Researcher: The target is a tautomerase enzyme family protein, with this sequence: MPLVRIDLNEGRSVEDLQRLSRGIHDAILAEYGIPERDYFHILTEHPRGQIVAQDAGLGFERAGGVVLIQIFTQGGRTQEAKQRLFAAVADELSAAGVAGEDVFIGYVENGAGDWSFGFGRAQYITGELAVPKK

The starting nanobody, numbered sequentially along its chain, is: QVQLAESGGGLVQAGGSLRLSCAASGRTFSTYAMGWFRQAPGKERDFVAGISRRSGNTYYADSVKGRFTITRDNYKNTLYLQMDSLKPEDTAVYYCKGSEPGSSSYGYYDVWGQGTLVTVSS

Computed backbone of the complex, before any changes:
């Protein structure tokens, strides 16, 4: 399971937004081996001036093209697996025309028992769903 | 490092077709995301089309959807842009872009070709 939030500025078509979302999901599928339909994204467009994204010391200026990505998922992945995922997401978005400096990813871990997929049950705990392999 | 060289530009009438090629040397395309950008005089460089190395997913700017097709031949290490139904607005220098991993296999940086001029007359 990952839940993904994608925040960016207005100006893309719905079709382009859907392609960005699919591209991020395909990167997660390739690197993490989750079920194909384990796909939970929230895309939010913002008016200009409402996303503030500067630089923590890499030495560049961001224009309005940043794509802020928050990935919420259970822990258990190695540092190497997370770094492969970051590269895979940036690679996919590069093919979609997003400059590498504009791909910003935050990764937030919880536990397998912290997910309810519906019905008020924790399906990774009840065994109704298998936790994806690392 | 990969080096990129574009070709296939020229003068064409509106409604015509061109095929751009981008030859890579030093590495195979299967390792890198590849794309086409264009720059009209006095304007910023704009995304045209891209193809993902991992998924093979293709992406197009709205202005070229249905008219342009990006393809890749890993045997020839060549990226193509088939441009059909050309309009005067497509007049620009077209650049091939590749993404190359940084040191230690994390992240990447862009590699650009020198560009090929496409002029579409009315």
């Amino acid at each position: 399971m990952p839940l993904v939030r994608i925040d960016l500025n207005e100006g893309r078509s719905v079709e382009d937004l859907q392609r960005l979302s699919r591209g991020i999901h395909d990167a997660i599928l390739a690197e993490y081996g989750i079920p194909e339909r384990d796909y939970f994204h929230i895309l939010t467009e913002h008016p200009r001036g409402q996303i503030v994204a500067q630089d923590a010391g890499l030495g560049f200026e961001r224009a309005g093209g940043v794509v802020l990505i928050q990935i919420f998922t259970q822990g258990g992945r190695t540092q190497e697996a997370k770094q492969r995922l970051f590269a895979a997401v940036a690679d996919e978005l590069s093919a979609a025309g997003v400059a590498g400096e504009d791909v910003f990813i935050g990764y937030v871990e919880n536990g397998a028992g912290d997910w309810s997929f519906g019905f008020g049950r924790a399906q990774y705990i009840t065994g109704e769903l298998a936790v994806p392999k690392k | 490092q990969v080096q990129l060289a574009e070709s296939g530009g020229g003068l064409v009438q509106a409604g015509g077709s061109l095929r751009l090629s981008c030859a890579a040397s030093g590495r195979t395309f299967s390792t890198y995301a590849m794309g086409w950008f264009r720059q009209a005089p006095g304007k910023e460089r704009d995304f045209v089309a891209g193809i993902s190395r991992r998924s093979g997913n293709t992406y197009y700017a709205d202005s070229v959807k249905g008219r342009f097709t990006i393809t890749r031949d890993n045997y020839k290490n060549t990226l193509y842009l088939q441009m059909d139904s050309l309009k005067p607005e497509d007049t620009a220098v077209y650049y091939c872009k590749g993404s190359e991993p940084g040191s230690s296999s994390y992240g990447y940086y862009d590699v650009w070709g020198q560009g090929t001029l496409v002029t579409v007359s009315s």

Modeller: All structures and binding effects discussed here are predicted by computation, not measured in a laboratory.

Researcher: What happens with Y32→Q/N57→R in the nanobody?

Modeller: Predicted affinity falls, so the starting design remains the reference. In CDR2, N57 hydrogen-bonds to target D26 and E92. Arginine makes a salt bridge with D26, but gives up E92 and lies against the target's similarly charged R22. Binder S55 also loses its bond to E92, while Q32 in CDR1 only grazes target D91. A small, neutral side chain probably suits these mixed charges better, though the two mutations cannot be separated.

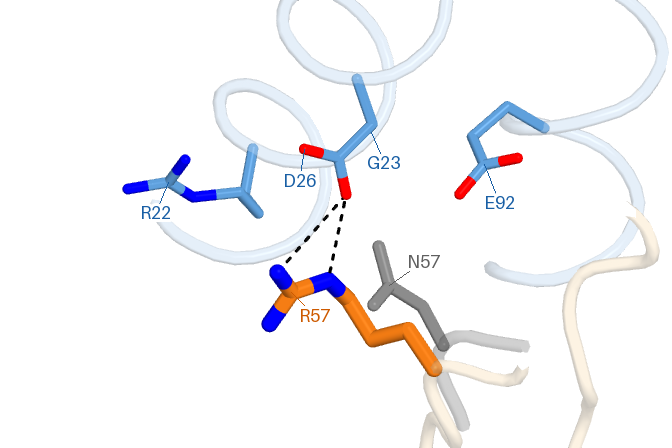
N57→R near target R22, D26 and E92, with the old side chain gray, the new one orange and target residues blue. In every panel, a dashed line is a polar contact in that particular model; the text goes by what most predictions agree on, which may be fewer bonds.

Researcher: And R54→Y/Y59→D, both in CDR2?

Modeller: This variant is predicted to bind far worse, with no reliable placement on the target. In the reference, R54 forms salt bridges with target E31 and D91, while Y59 rests against target R19, E92, A95 and A96 and hydrogen-bonds to E92. The mutations remove a positive charge and an aromatic ring, and would put an acid near E92. Any of these could contribute.

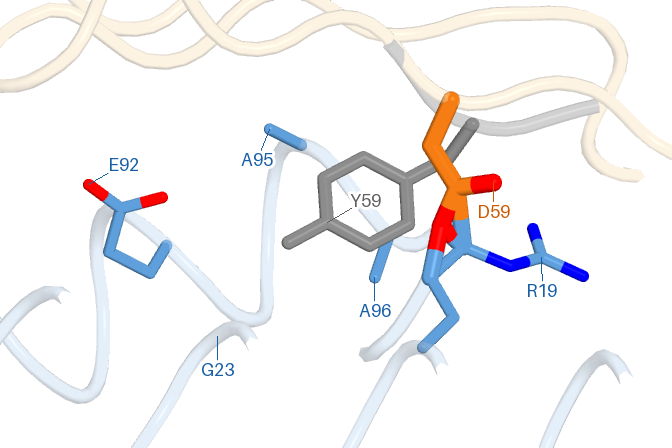
Y59→D with target R19, E92, A95 and A96.

Researcher: What about Y59→F/K97→Y?

Modeller: The modelled interface deteriorates sharply. Binder F59 still covers target R19, A95 and A96, but without the hydroxyl it cannot hydrogen-bond to E92. In CDR3, K97 only skims target S94, and tyrosine adds just a faint touch on target A99. The lost bond is a plausible cause, although replacing the lysine may matter too.

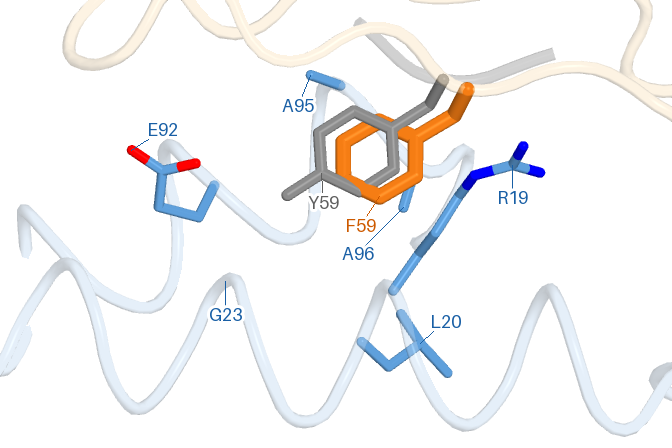
Y59→F with target R19, E92, A95 and A96.

Researcher: How does G50→N/Y108→R fare?

Modeller: It is predicted to diminish binding greatly, and the binding position becomes uncertain. G50 in CDR2 lies just within reach of target A95, while Y108 in CDR3 has no consistent contact. There may be little room for a side chain at 50, but the contacts do not settle it.

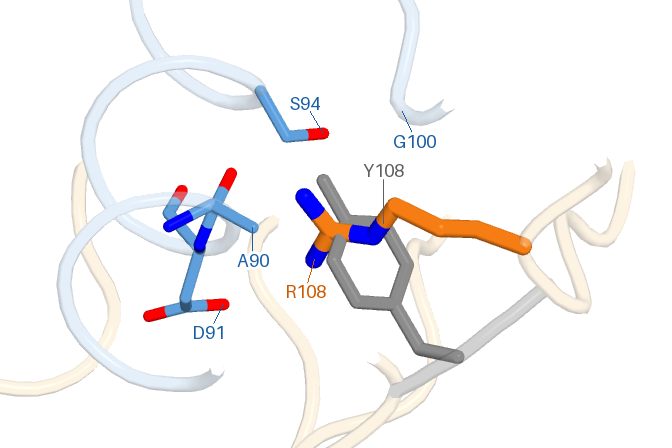
Y108→R, overlaid on the reference pose, near target A90, D91 and S94.

Researcher: What does A33→L/S52→T do?

Modeller: Predicted affinity falls steeply, and no dependable complex emerges. A33 in CDR1 sits against target D91, and S52 in CDR2 hydrogen-bonds to the neighbouring target E92. Threonine keeps a hydroxyl, but both replacements add bulk, which may hold the nanobody away from that helix.

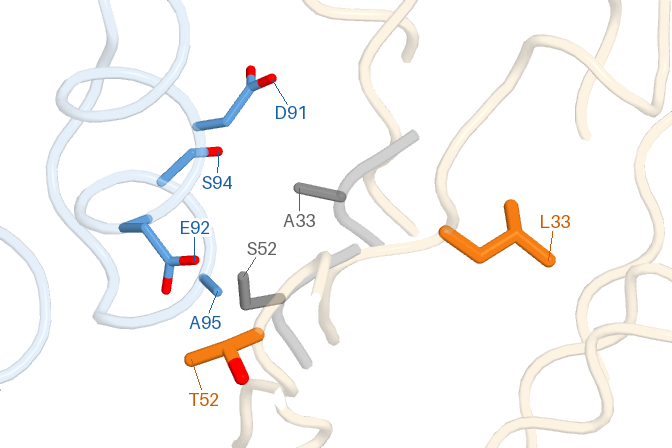
S52→T and A33→L with target D91, E92, S94 and A95.

Researcher: And A33→V/G50→A?

Modeller: This too is predicted to bind far worse, without a trustworthy pose. The binder's alanine meets target D91 and its glycine lies by target A95. Even these modest enlargements are poorly tolerated together, suggesting a tight fit at one or both positions.

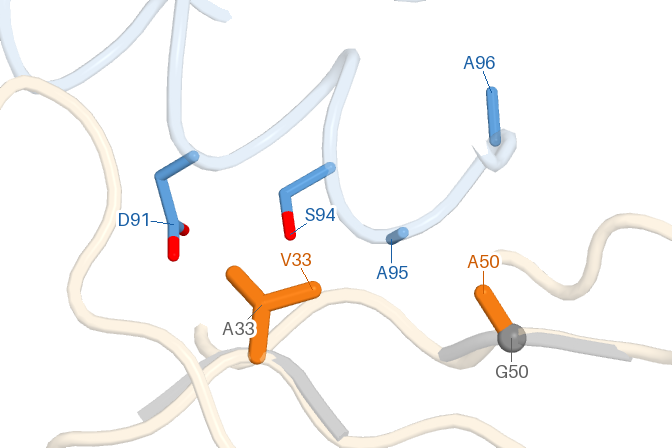
A33→V and G50→A, overlaid on the reference pose, with target D91, S94, A95 and A96.

Researcher: What comes of I51→F/T58→D in CDR2?

Modeller: Predicted affinity rises, and this becomes the reference. Before and after, binder position 51 only brushes target A95, and position 58 only brushes target R19. Elsewhere, Y106 in CDR3 settles against target E80 and R84, and binder R54 reaches target A27, while binder R53 and R54 lose their salt bridges to target D91. Aspartate could complement R19's charge, but the local contacts do not explain the gain.

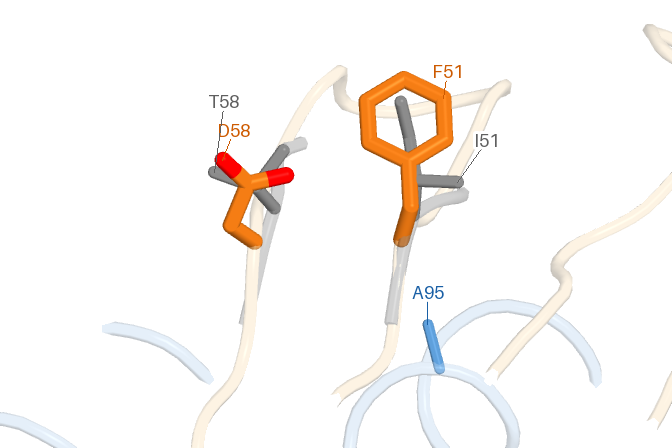
T58→D and I51→F, with target A95.

Researcher: From there, what about D58→V/S99→I?

Modeller: Predicted affinity is essentially unchanged, so the reference stays. Binder V58 is as marginal to target R19 as the aspartate is, and I99 in CDR3, like the serine, only skirts target D91 and S94. Neither hydrophobic replacement finds a firm contact, and the charge at 58 seems dispensable in this setting.

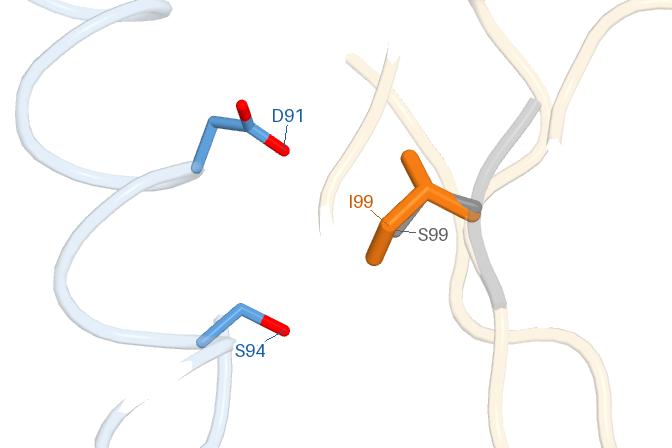
S99→I near target D91 and S94.

Researcher: How about R54→G/Y59→K?

Modeller: The modelled interface deteriorates badly, leaving no well-defined arrangement. Glycine removes the binder's salt bridge to target E31 and its contacts with target A27 and A88. Lysine replaces the ring covering target R19, L20, A95 and A96, and could bring positive charge close to R19. Again, both positions change together, so their contributions are unresolved.

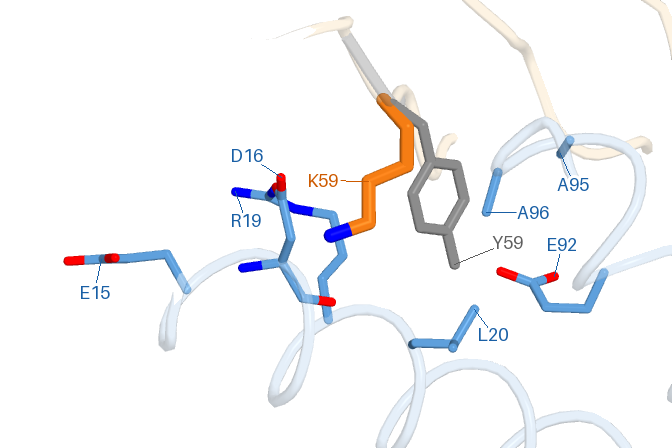
Y59→K, overlaid on the reference pose, with target R19, L20, E92, A95 and A96.

Researcher: What is the effect of G50→L/N57→S?

Modeller: The pair is predicted to diminish binding severely, and the nanobody cannot be placed with confidence. Leucine adds considerable bulk beside target A95, and serine may be too short to keep N57's hydrogen bond to target E92. Asparagine, alanine and leucine at binder position 50 all accompany large losses, consistent with crowding, though each comes with another mutation.

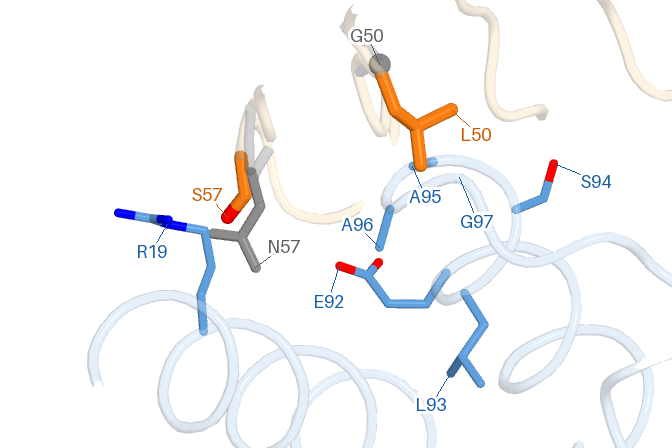
G50→L and N57→S, overlaid on the reference pose, with target R19, E92, A95 and A96.

Researcher: And F51→I/S105→G?

Modeller: This design is predicted to bind better and takes over as the reference. The original isoleucine returns at binder position 51, still only grazing target A95, so phenylalanine is not required. Position 105 in CDR3 makes no lasting contact as either residue. Binder N57 regains its hydrogen bond to target D26, while binder R54 leaves target A27. Glycine might let the loop settle more comfortably, but any such effect is indirect.

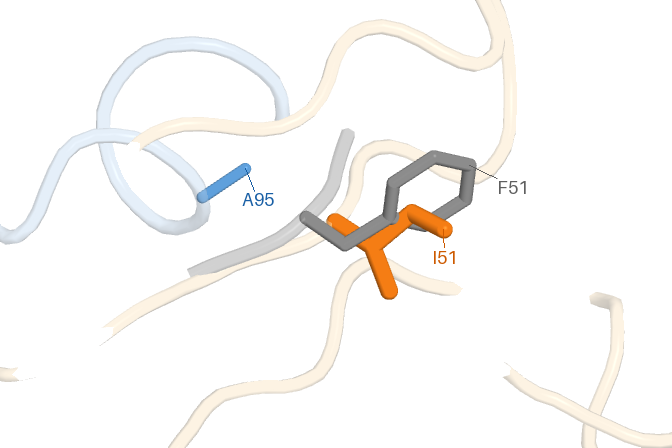
F51→I beside target A95.

Researcher: What happens with A33→N/R54→L?

Modeller: Predicted affinity falls a long way. Binder A33 hydrogen-bonds through its backbone to target D91 and nestles against D91 and A95. Asparagine bonds to D91's backbone instead, and loses A95. Binder L54 cannot form arginine's salt bridge to target E31 and only skims target A88 and E92. Binder N57 and D58 also lose hydrogen bonds to target D26 and R19 respectively, suggesting that the disturbance spreads along CDR2.

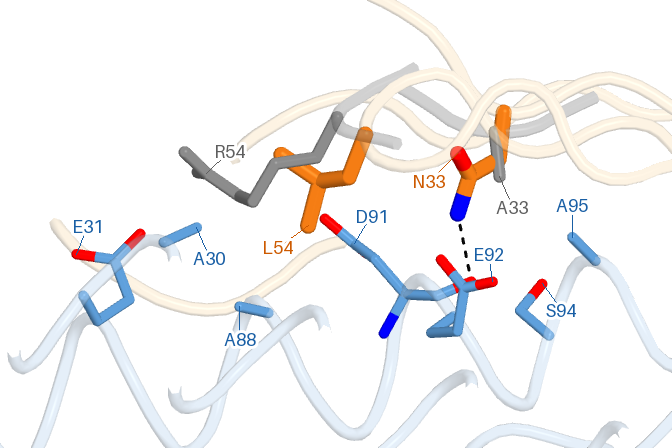
A33→N and R54→L with target E31, A88, D91, E92 and A95.

Researcher: What about R53→G/Y109→S?

Modeller: The pair is predicted to boost binding, making this the new reference. R53 in CDR2 has only a glancing contact with target D91, whereas glycine hydrogen-bonds to it through the backbone. Binder S52 now fits against target E92, and binder D110 is no longer near the like charge of target E101, although binder R54 loses target A88. Glycine may allow a closer approach. Position 109 in CDR3 makes no regular contact either way, but an indirect contribution remains possible.

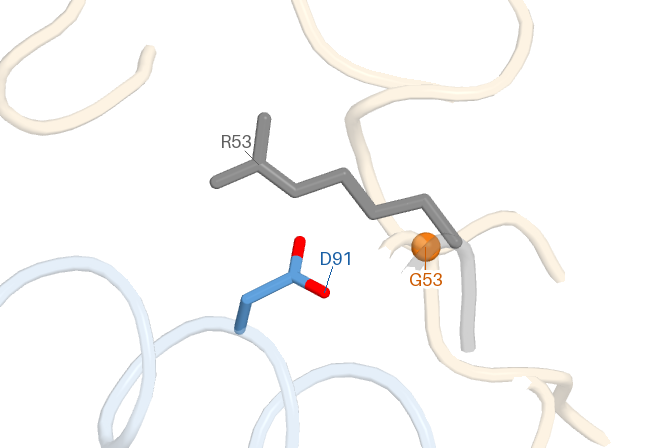
R53→G beside target D91.

Researcher: How does Y32→R/Y106→N compare?

Modeller: It is predicted to bind worse. Binder Y106 lies against target Q83 and R84, where a broad ring can cover long side chains, and asparagine loses those contacts. Binder R32, like the tyrosine, only brushes target D91 and forms no salt bridge. Binder S52 also fits less closely against target E92. Losing the ring at 106 is the most direct explanation, though it is not isolated.

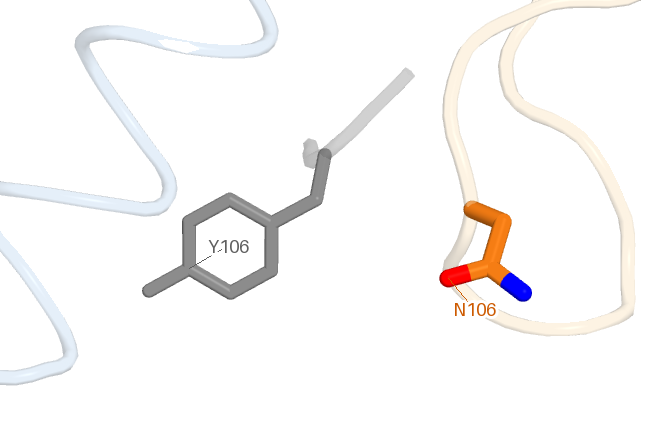
Y106→N, with the old binder overlaid on the new pose and no target residue close enough to draw.

Researcher: And A33→L/Y108→R?

Modeller: The modelled interface deteriorates greatly. Binder L33 still touches target D91, but loses alanine's backbone hydrogen bond to it and the contact with target A95. Binder R108 trades tyrosine's contact with target A90 for a salt bridge to D91, and binder R54 gains one there too. Meanwhile, binder G53 loses its backbone bond to D91. The added charge pairs apparently cannot compensate for the lost close fit.

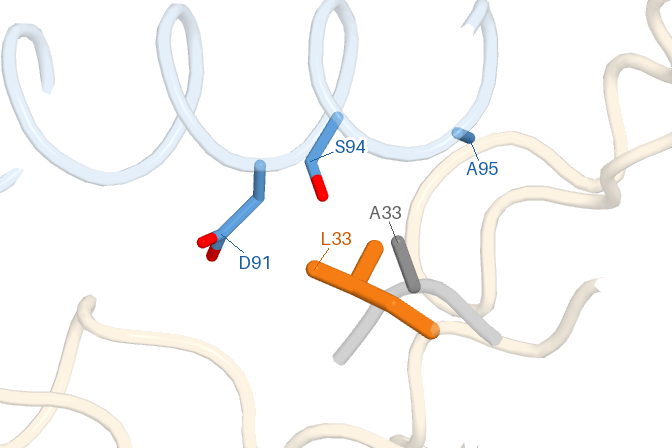
A33→L with target D91, S94 and A95.

Researcher: What does S52→R/Y59→E give?

Modeller: Predicted affinity falls drastically, with no credible docking arrangement. Binder S52 and Y59 both hydrogen-bond to target E92 in the reference. Arginine complements that acid's charge but is probably too large for the serine's place, while glutamate removes the ring and could repel E92.

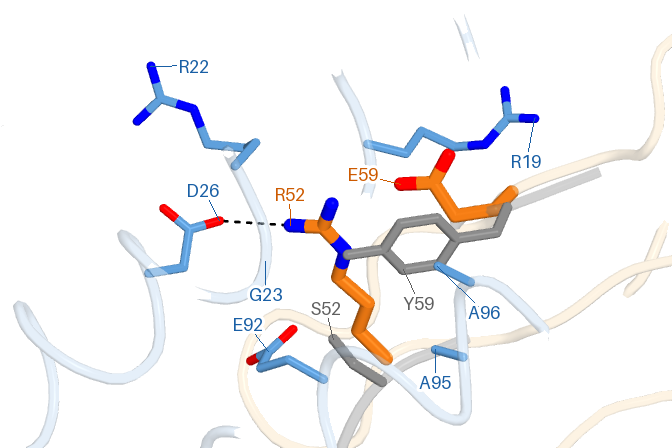
S52→R and Y59→E with target R19, D26, E92, A95 and A96.

Researcher: Which design comes out best overall?

Modeller: The reference from the R53→G/Y109→S trial, carrying R53→G/T58→D/S105→G/Y109→S relative to the start. It is predicted to bind far better than the starting nanobody, and its interface is modelled with confidence. Its sequence is: QVQLAESGGGLVQAGGSLRLSCAASGRTFSTYAMGWFRQAPGKERDFVAGISGRSGNDYYADSVKGRFTITRDNYKNTLYLQMDSLKPEDTAVYYCKGSEPGSSGYGYSDVWGQGTLVTVSS

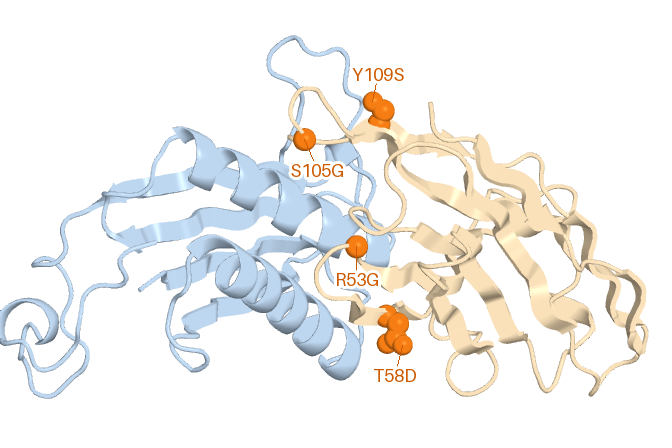
The final complex, with the target pale blue, the binder pale orange and side chains that differ from the start as orange spheres.

Researcher: What does this target want from a binder?

Modeller: The predictions favor a close fit against the helix bearing target D91, E92 and A95. That means small binder residues: alanine at 33 and glycine at 53 for backbone bonds to D91, glycine at 50 beside A95, and serine at 52 for E92. Binder Y59 supplies a ring for target R19, A95 and A96 and a hydroxyl for E92, while binder N57 links target D26 and E92.

Around this centre, the favored design pairs binder R54 with target E31, binder K65 with target E15 and D16, and binder D58 with target R19, although valine at 58 appears tolerable. Aromatic side chains cover the edges: binder F47 on target A95 to G97, binder Y106 on target Q83 and R84, and binder Y108 on target A90.

Since the mutations come in pairs, these preferences are inferences. The predictions argue against enlarging binder positions 33, 50 or 52, replacing R54, N57 or Y59, or adding arginines simply because the target offers acids.